# A minibinder interface on a cyanobacterial DUF3368 protein

A phenylalanine on a loop of the target, a DUF3368 domain-containing protein from Cyanophyceae, marked one end of the binding site. Beside it ran a helical surface of isoleucines and leucines, bordered by charged residues. An 86-residue minibinder was altered stepwise against this surface. All structures and binding effects came from computation rather than measurement.

Target sequence: MIDEQLGRQIAIEHNLKITGILGILIEAKRQGFIPLVKPILDDLINIAQFWVNPSLYNRILSIVRES

Starting binder: SEEEEIRRFVKKIFKGLPPVFTEEEREQAKIAFAYIFVYFKGPHELTKEEYRERIREAIEEIDEIMEEVEEEIEEEEEEEEEEEEE

The predicted pose of the binder on its target:
Amino acid sequence: MIDEQLGRQIAIEHNLKITGILGILIEAKRQGFIPLVKPILDDLINIAQFWVNPSLYNRILSIVRES
Amino acid sequence: SEEEEIRRFVKKIFKGLPPVFTEEEREQAKIAFAYIFVYFKGPHELTKEEYRERIREAIEEIDEIMEEVEEEIEEEEEEEEEEEEE
Repeated sequence: MIDEQLGRQIAIEHNLKITGILGILIEAKRQGFIPLVKPILDDLINIAQFWVNPSLYNRILSIVRES
Repeated sequence: SEEEEIRRFVKKIFKGLPPVFTEEEREQAKIAFAYIFVYFKGPHELTKEEYRERIREAIEEIDEIMEEVEEEIEEEEEEEEEEEEE
């Protein structure tokens, strides 16, 4: 995975952080606290300034069937 | 109450994840819980300004809940250790 590229290590760590938030959102929908992940995810990105890779964004919505 | 349900949810997340969040991860989780809390307490028709204020208030409420949940988990672990000492 990492071949001595510090930049790639930082990107991997960043993705791990966002994966944790994804788990929180998925579980919140599963337990019925929110009907949809997309509105909250969009607010986190646009208002709270969270950075989410476009590929990951689409994957998240596909997992929760909101694509 | 919605606060009690959110507290239970926060506790479940903290017990289900590795016990250590980095400080940055904890801050991001706090913000995510706050948005979830505002949506869960809805459905209210809110202006954009009211929504932002509700989020700000929710962040403070979640911060307190997270601290209380962390203390509850520590107390439960201490009680389990005491019960095993004989």

Each step was compared with the reference, the best design up to that point, and its substitutions were kept only where stated. Substituted residues belong to the binder, and the residues they touched belong to the target.

## The binder's first two helices

Step 1 combined I6V, F33I and Y35H. Ile6 had touched the target's Phe33, the binder's own Phe33 had touched Ile24, and Tyr35 had lain against Asp43 and Leu44. Should the binder carry all three, its affinity was predicted to fall steeply. No reliable complex emerged, perhaps because three side chains shrank at once.

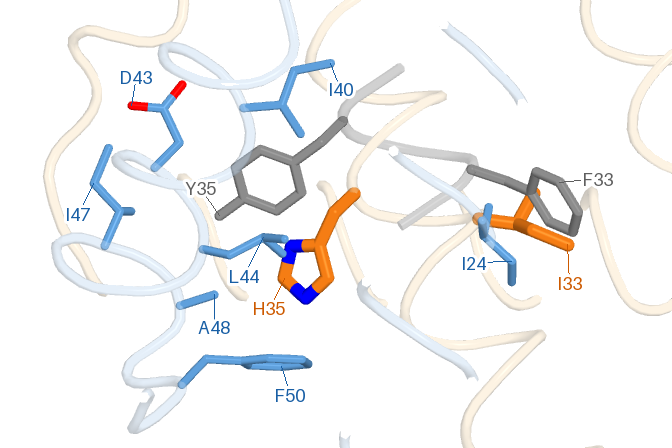
Y35H and F33I near target Ile24, Asp43 and Leu44, with old side chains gray, new ones orange and target residues blue. These views use one predicted model apiece and draw its polar contacts as dashes; the text counts only contacts that most of the models share.

Step 2 made I31L, A32V and E45P. In helix 2, Ile31 had met Phe50 and Ala32 had met Ile21, while loop residue Glu45 had no lasting partner. With these installed, the binder was predicted to be roughly equivalent. Leu31 kept Phe50, and Val32 added Ile24, Leu25, Leu44 and Phe50, but the loss of a salt bridge from binder Lys12 to Glu27 may have offset this.

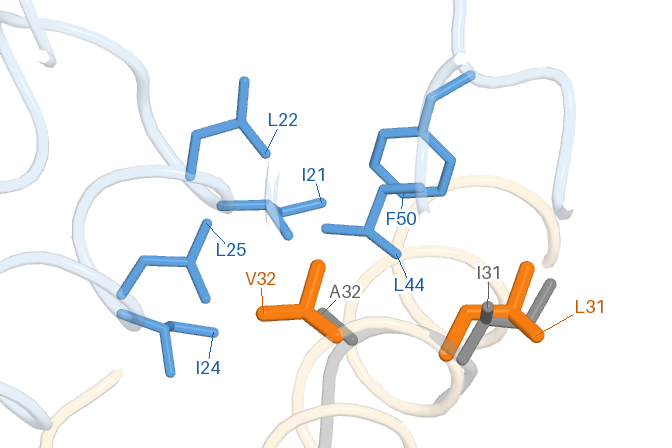
A32V and I31L near target Ile21, Leu25 and Phe50, with the old binder laid onto the new pose.

Step 3 paired F9A with Y35F. Phe9, in helix 1, had nestled among Ile24, Glu27, Ala28, Gln31 and Phe33, and Tyr35 had met Asp43 and Leu44. The predicted consequence was worse binding. Phe35 gained Ile47 and Ala48, but Ala9 retained only Phe33, suggesting that a methyl group could not fill the ring's place.

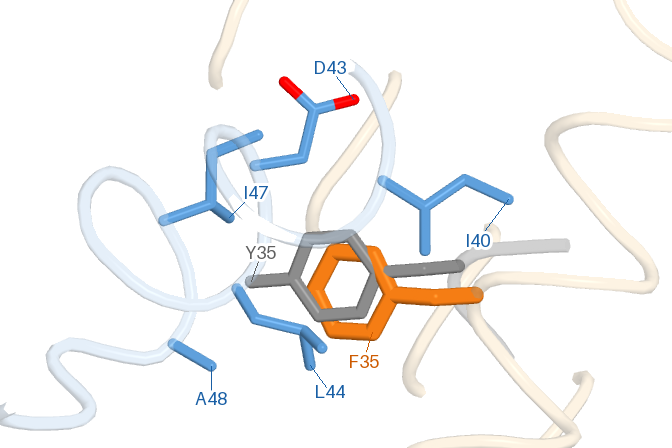
Y35F beside target Asp43, Leu44, Ile47 and Ala48.

Step 4 introduced F9Y, A29L and F33L, altering that same ring, an alanine that grazed Ile21 and Ile24, and the binder phenylalanine on Ile24. All told, the variant was predicted to bind far more weakly. It had no dependable pose from which to identify a cause.

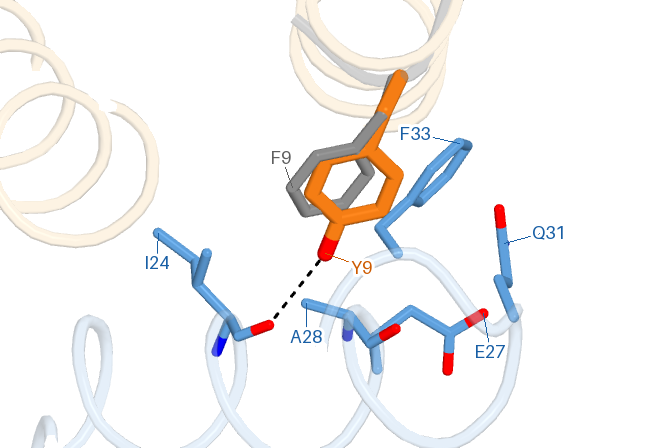
F9Y among target Ile24, Glu27, Ala28, Gln31 and Phe33.

Step 5 made I6Y, I13H and Y35D. Ile6 had touched the target's Phe33, Ile13 had met Ile24 and Glu27, and Tyr35 had met Asp43 and Leu44. The computed effect on binding was strongly unfavorable, and the binder could not be placed with confidence. An aspartate near the target's Asp43 may have contributed through charge repulsion.

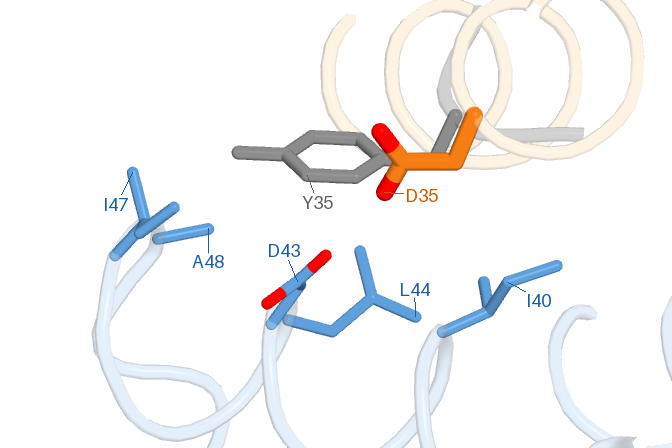
Y35D near target Asp43 and Leu44.

## The central patch and its borders

Step 6 joined A32V to Y51R. Ala32 had touched Ile21, and Tyr51, in helix 3, had hydrogen-bonded to Asp43. For this variant, predicted binding improved, and it became the reference. Val32 reached Ile24, Leu25, Leu44 and Phe50, while Arg51 formed a salt bridge with Asp43. Fuller nonpolar packing and charge pairing both plausibly helped, although A32V had brought no net gain with its partners in step 2.

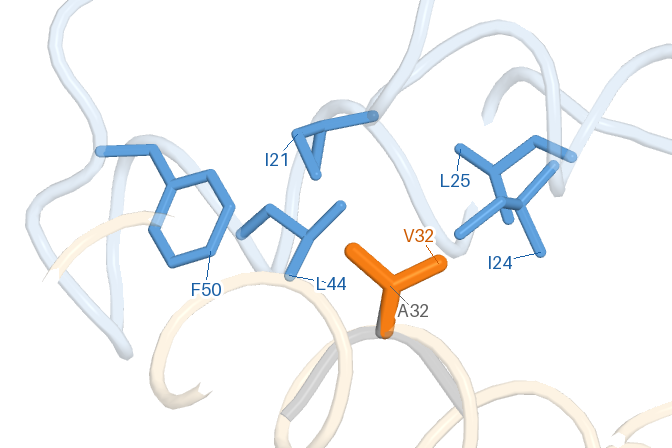
A32V amid target Ile21, Ile24, Leu25, Leu44 and Phe50.

Step 7 made V20I in a loop and F37Y in helix 2, where neither residue had a steady partner. With both present, affinity was expected to hold about level. The new side chains also stayed clear of the target, which probably explained the indifference.

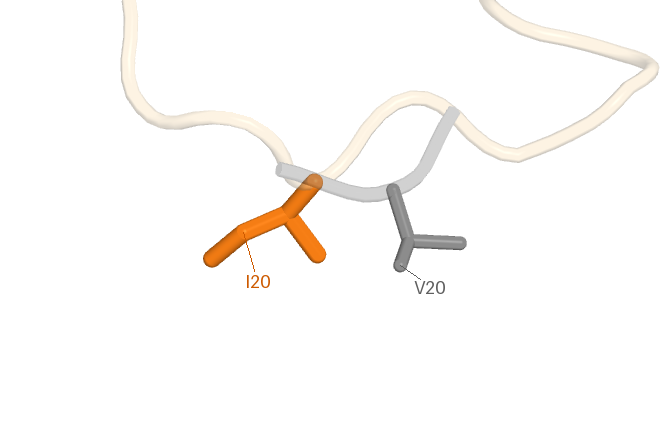
V20I, with no target residue close enough to be drawn.

Step 8 combined F9L, F40Y and P43M. Phe9 had occupied its niche between Ile24 and the target's Phe33, Phe40 had also touched that phenylalanine, and Pro43 had met Pro35. With these installed, the binder was modelled as inferior. Tyr40 kept its partner, Met43 had none, and Leu9 held only Ala28 and Phe33. As with alanine, position 9 seemed underfilled.

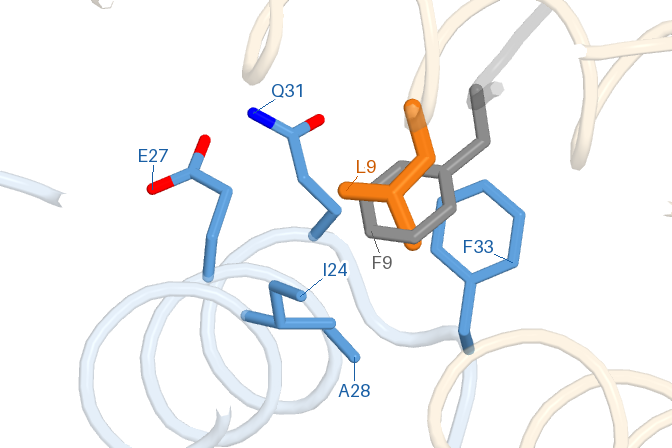
F9L facing target Ile24, Glu27, Ala28, Gln31 and Phe33.

Step 9 paired F21T with F33M. Loop residue Phe21 had brushed Ile21, and the binder's Phe33 had rested on Ile24. The computed consequence was weaker binding. Thr21 lost touch and Met33 only grazed Ile24, so the rings may have supplied useful nonpolar bulk.

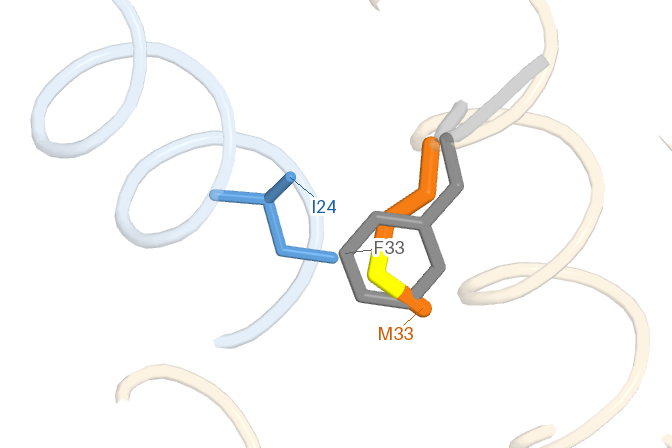
F33M beside target Ile24.

## The Phe50 end and the helical face

Step 10 made F21L, Q28L and I31N. Phe21 had brushed Ile21, Gln28 had met Ile21 and Phe50, and Ile31 had met Phe50. All told, the variant was predicted to bind more strongly, and it became the reference. Leu21 grazed Lys17, Asn31 kept Phe50, and Leu28 extended to Ile18 and Leu22. Replacing an amide with a hydrocarbon in this oily recess was a likely source of the gain, though not an isolated one.

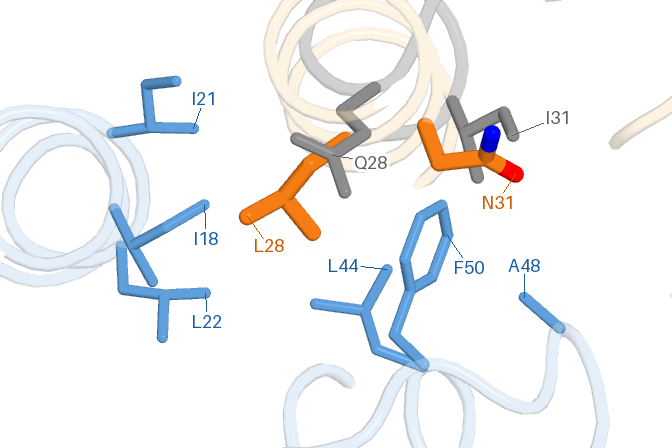
Q28L and I31N near target Ile18, Ile21, Leu22 and Phe50.

Step 11 introduced L28I, Y35F and R52M. Leu28 had filled that recess, Tyr35 had met Ile40, Asp43 and Leu44, and Arg52 had leaned on Ile47. The modelled effect on binding was very unfavorable. Phe35 and Met52 preserved the old contacts, but Ile28 lost Ile18 and Leu22, suggesting that leucine's shape mattered as well as its hydrophobicity.

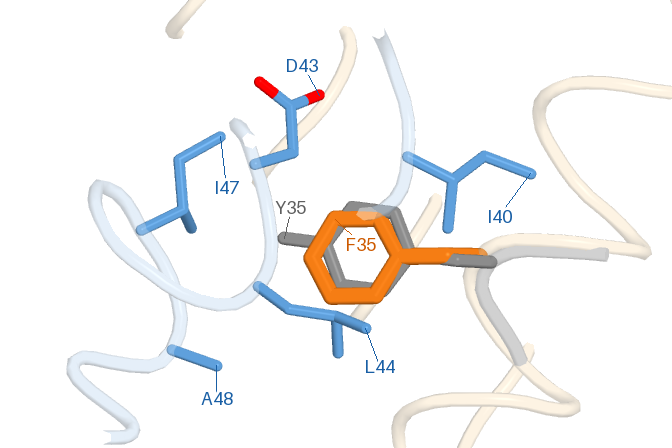
Y35F beside target Ile40, Asp43, Leu44 and Ile47.

Step 12 made I6M and K15F in helix 1, where Ile6 had touched the target's Phe33 and Lys15 had no regular partner. For this variant, predicted binding deteriorated sharply. No credible pose remained, and the earlier contacts did not explain why.

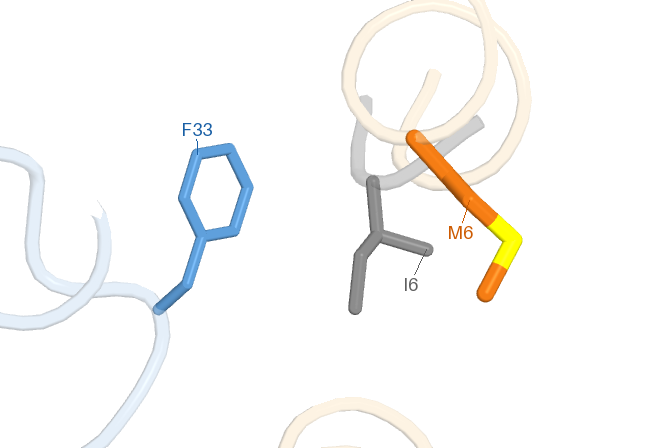
I6M near target Phe33, with the variant laid onto the earlier design's pose.

Step 13 paired F9Y with P18G. Phe9 had sat in its niche, and loop residue Pro18 had touched Lys17. Should the binder carry both, its affinity was expected to drop greatly. Tyr9 hydrogen-bonded to the backbone of Ile24 and Ala28 but lost Gln31, and Gly18 left the target. The hydroxyl may have fitted poorly, or glycine may have loosened the loop.

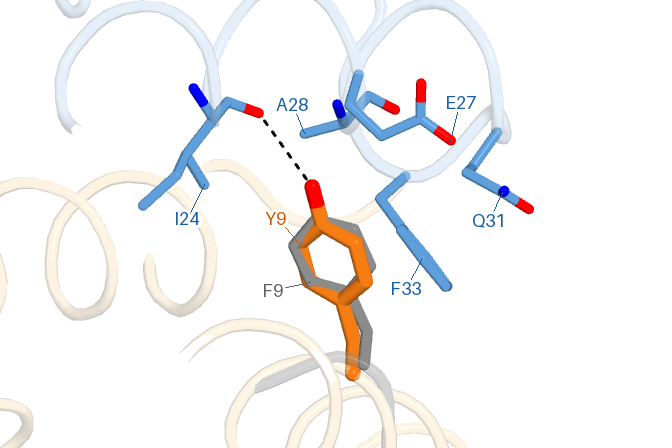
F9Y among target Ile24, Glu27, Ala28, Gln31 and Phe33.

Step 14 combined L28Q with Y35T. Leu28 had contacted Ile18, Ile21, Leu22 and Phe50, and Tyr35 had contacted Ile40, Asp43 and Leu44. With these installed, the binder was predicted to be far inferior. Thr35 kept only Ile40, Gln28 gave up Ile18 and Leu22, and hydrogen bonds to the target's His14 and Lys17 disappeared. That end of the interface appeared to have loosened.

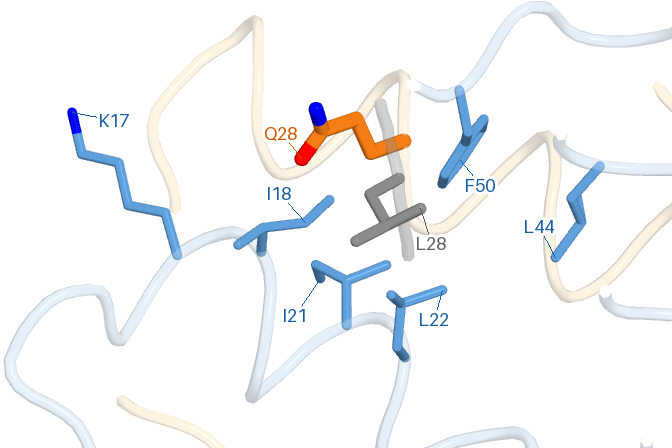
L28Q near target Lys17, Ile18, Ile21, Leu22 and Phe50.

Step 15 made E25N, V32M and F40V. Glu25 had hydrogen-bonded to His14 and formed a salt bridge with Lys17, Val32 had met Ile21, Ile24 and Leu25, and Phe40 had met the target's Phe33. The predicted consequence was much poorer binding. Met32 added Leu22 and Leu44, and Val40 kept its partner, but Asn25 touched only Ile21. Broader packing apparently could not replace the lost polar bonds.

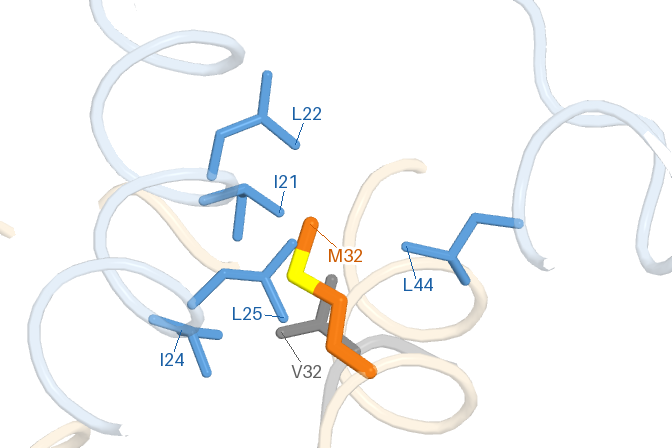
V32M amid target Ile21, Leu22, Ile24, Leu25 and Leu44.

## The binder's first loop and the Asp43 edge

Step 16 introduced L17E, Y39A and R51V. Leu17 had touched Ile24, Tyr39 had lain on Pro39 and Ile40 while hydrogen-bonding to Asp43, and Arg51 had paired with Asp43. All told, the variant was computed to bind far more weakly, with no trustworthy pose. Removing both polar partners of Asp43 and putting a charge beside Ile24 were each plausible causes.

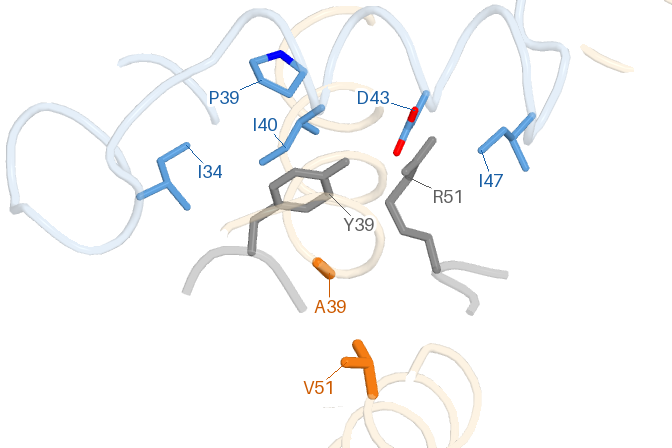
Y39A and R51V near target Pro39, Ile40 and Asp43, with the variant laid onto the earlier design's pose.

Step 17 made E5Q, I13N and Y35T. Glu5 had touched the target's Phe33, Ile13 had met Ile24, and Tyr35 had met Ile40, Asp43 and Leu44. The predicted effect on binding was favorable, and the variant became the reference. Gln5 and Asn13 kept their partners, and Thr35 held only Ile40, while binder Val32 reached Leu44 and Tyr39 packed against Asp43. The smaller threonine may have let its neighbors settle closer. Its presence here also pointed to L28Q as the likelier liability in step 14.

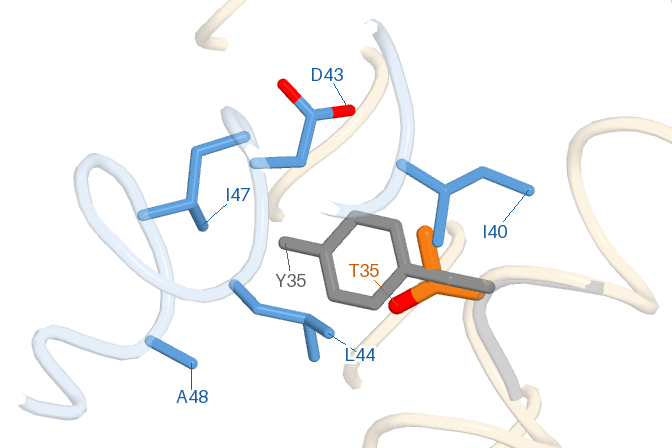
Y35T near target Ile40, Asp43 and Leu44.

Step 18 combined L17N, L21F and E27H. Leu17 had covered Gly20, Ile21 and Ile24, Leu21 had touched Lys17, and Glu27 had met Phe50. For this variant, modelled binding deteriorated greatly. Phe21 shifted to Ile21 and His27 kept Phe50, but Asn17 lost the target. Like glutamate earlier, asparagine probably suited this nonpolar patch poorly.

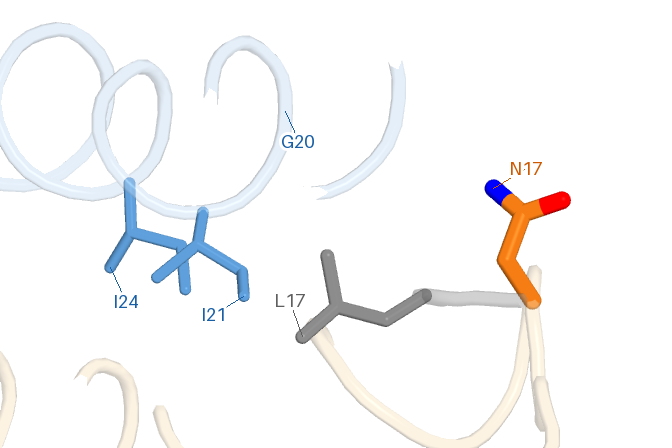
L17N near target Gly20, Ile21 and Ile24.

Step 19 made E27R, A29F and Y39W. Glu27 had touched Phe50, Ala29 had met Ile21, and Tyr39 had engaged Pro39, Ile40 and Asp43. Should the binder carry these, its affinity was predicted to fall substantially. Arg27 and Trp39 preserved the old contacts, and Phe29 added Gly20 and Ile24. However, binder Asn13 lost Ile24, Leu17 lost Ile21, and Val20 lost its backbone hydrogen bond to Lys17, suggesting that the ring crowded the loop.

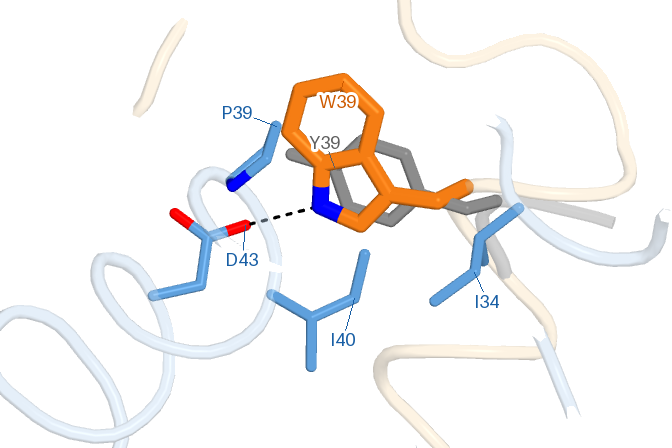
Y39W beside target Pro39, Ile40 and Asp43.

## The interface as a whole

The best design came from step 17 and carried E5Q, I13N, F21L, Q28L, I31N, A32V, Y35T and Y51R. Its interface was modelled with confidence, and it was predicted to bind far better than the starting design.

Final binder: SEEEQIRRFVKKNFKGLPPVLTEEERELAKNVFATIFVYFKGPHELTKEERRERIREAIEEIDEIMEEVEEEIEEEEEEEEEEEEE

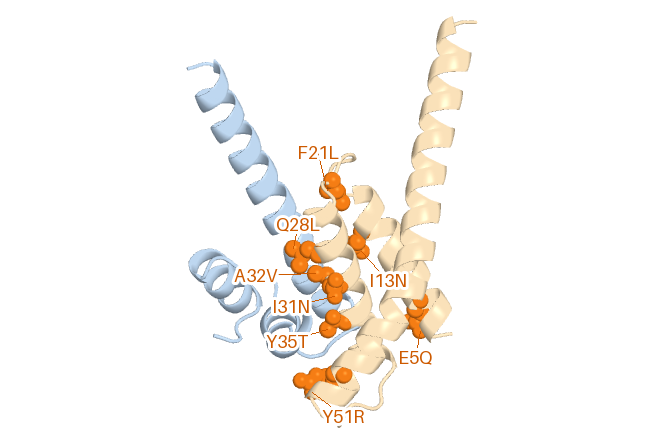
The whole final complex, with the target pale blue, the binder pale orange and side chains that differ from the start as orange spheres.

Because substitutions came in groups, individual preferences remained inferences. On the target's nonpolar face, the predictions favored a binder with phenylalanine at 9 between Ile24 and Phe33, leucine at 17 over Gly20 and Ile21, leucine at 28 reaching Ile18 and Leu22, valine at 32 against Leu25, and phenylalanine at 33 on Ile24. At the borders, they favored complementary polar groups: binder Glu25 for His14 and Lys17, and binder Tyr39 and Arg51 for Asp43. Binder positions 13, 31 and 35 accepted small polar residues.

The predictions disfavored variants that shrank or hydroxylated the binder's Phe9, replaced its Phe33, made position 17 polar, put isoleucine or glutamine at 28, enlarged Ala29, or removed the partners of the target's Lys17 and Asp43.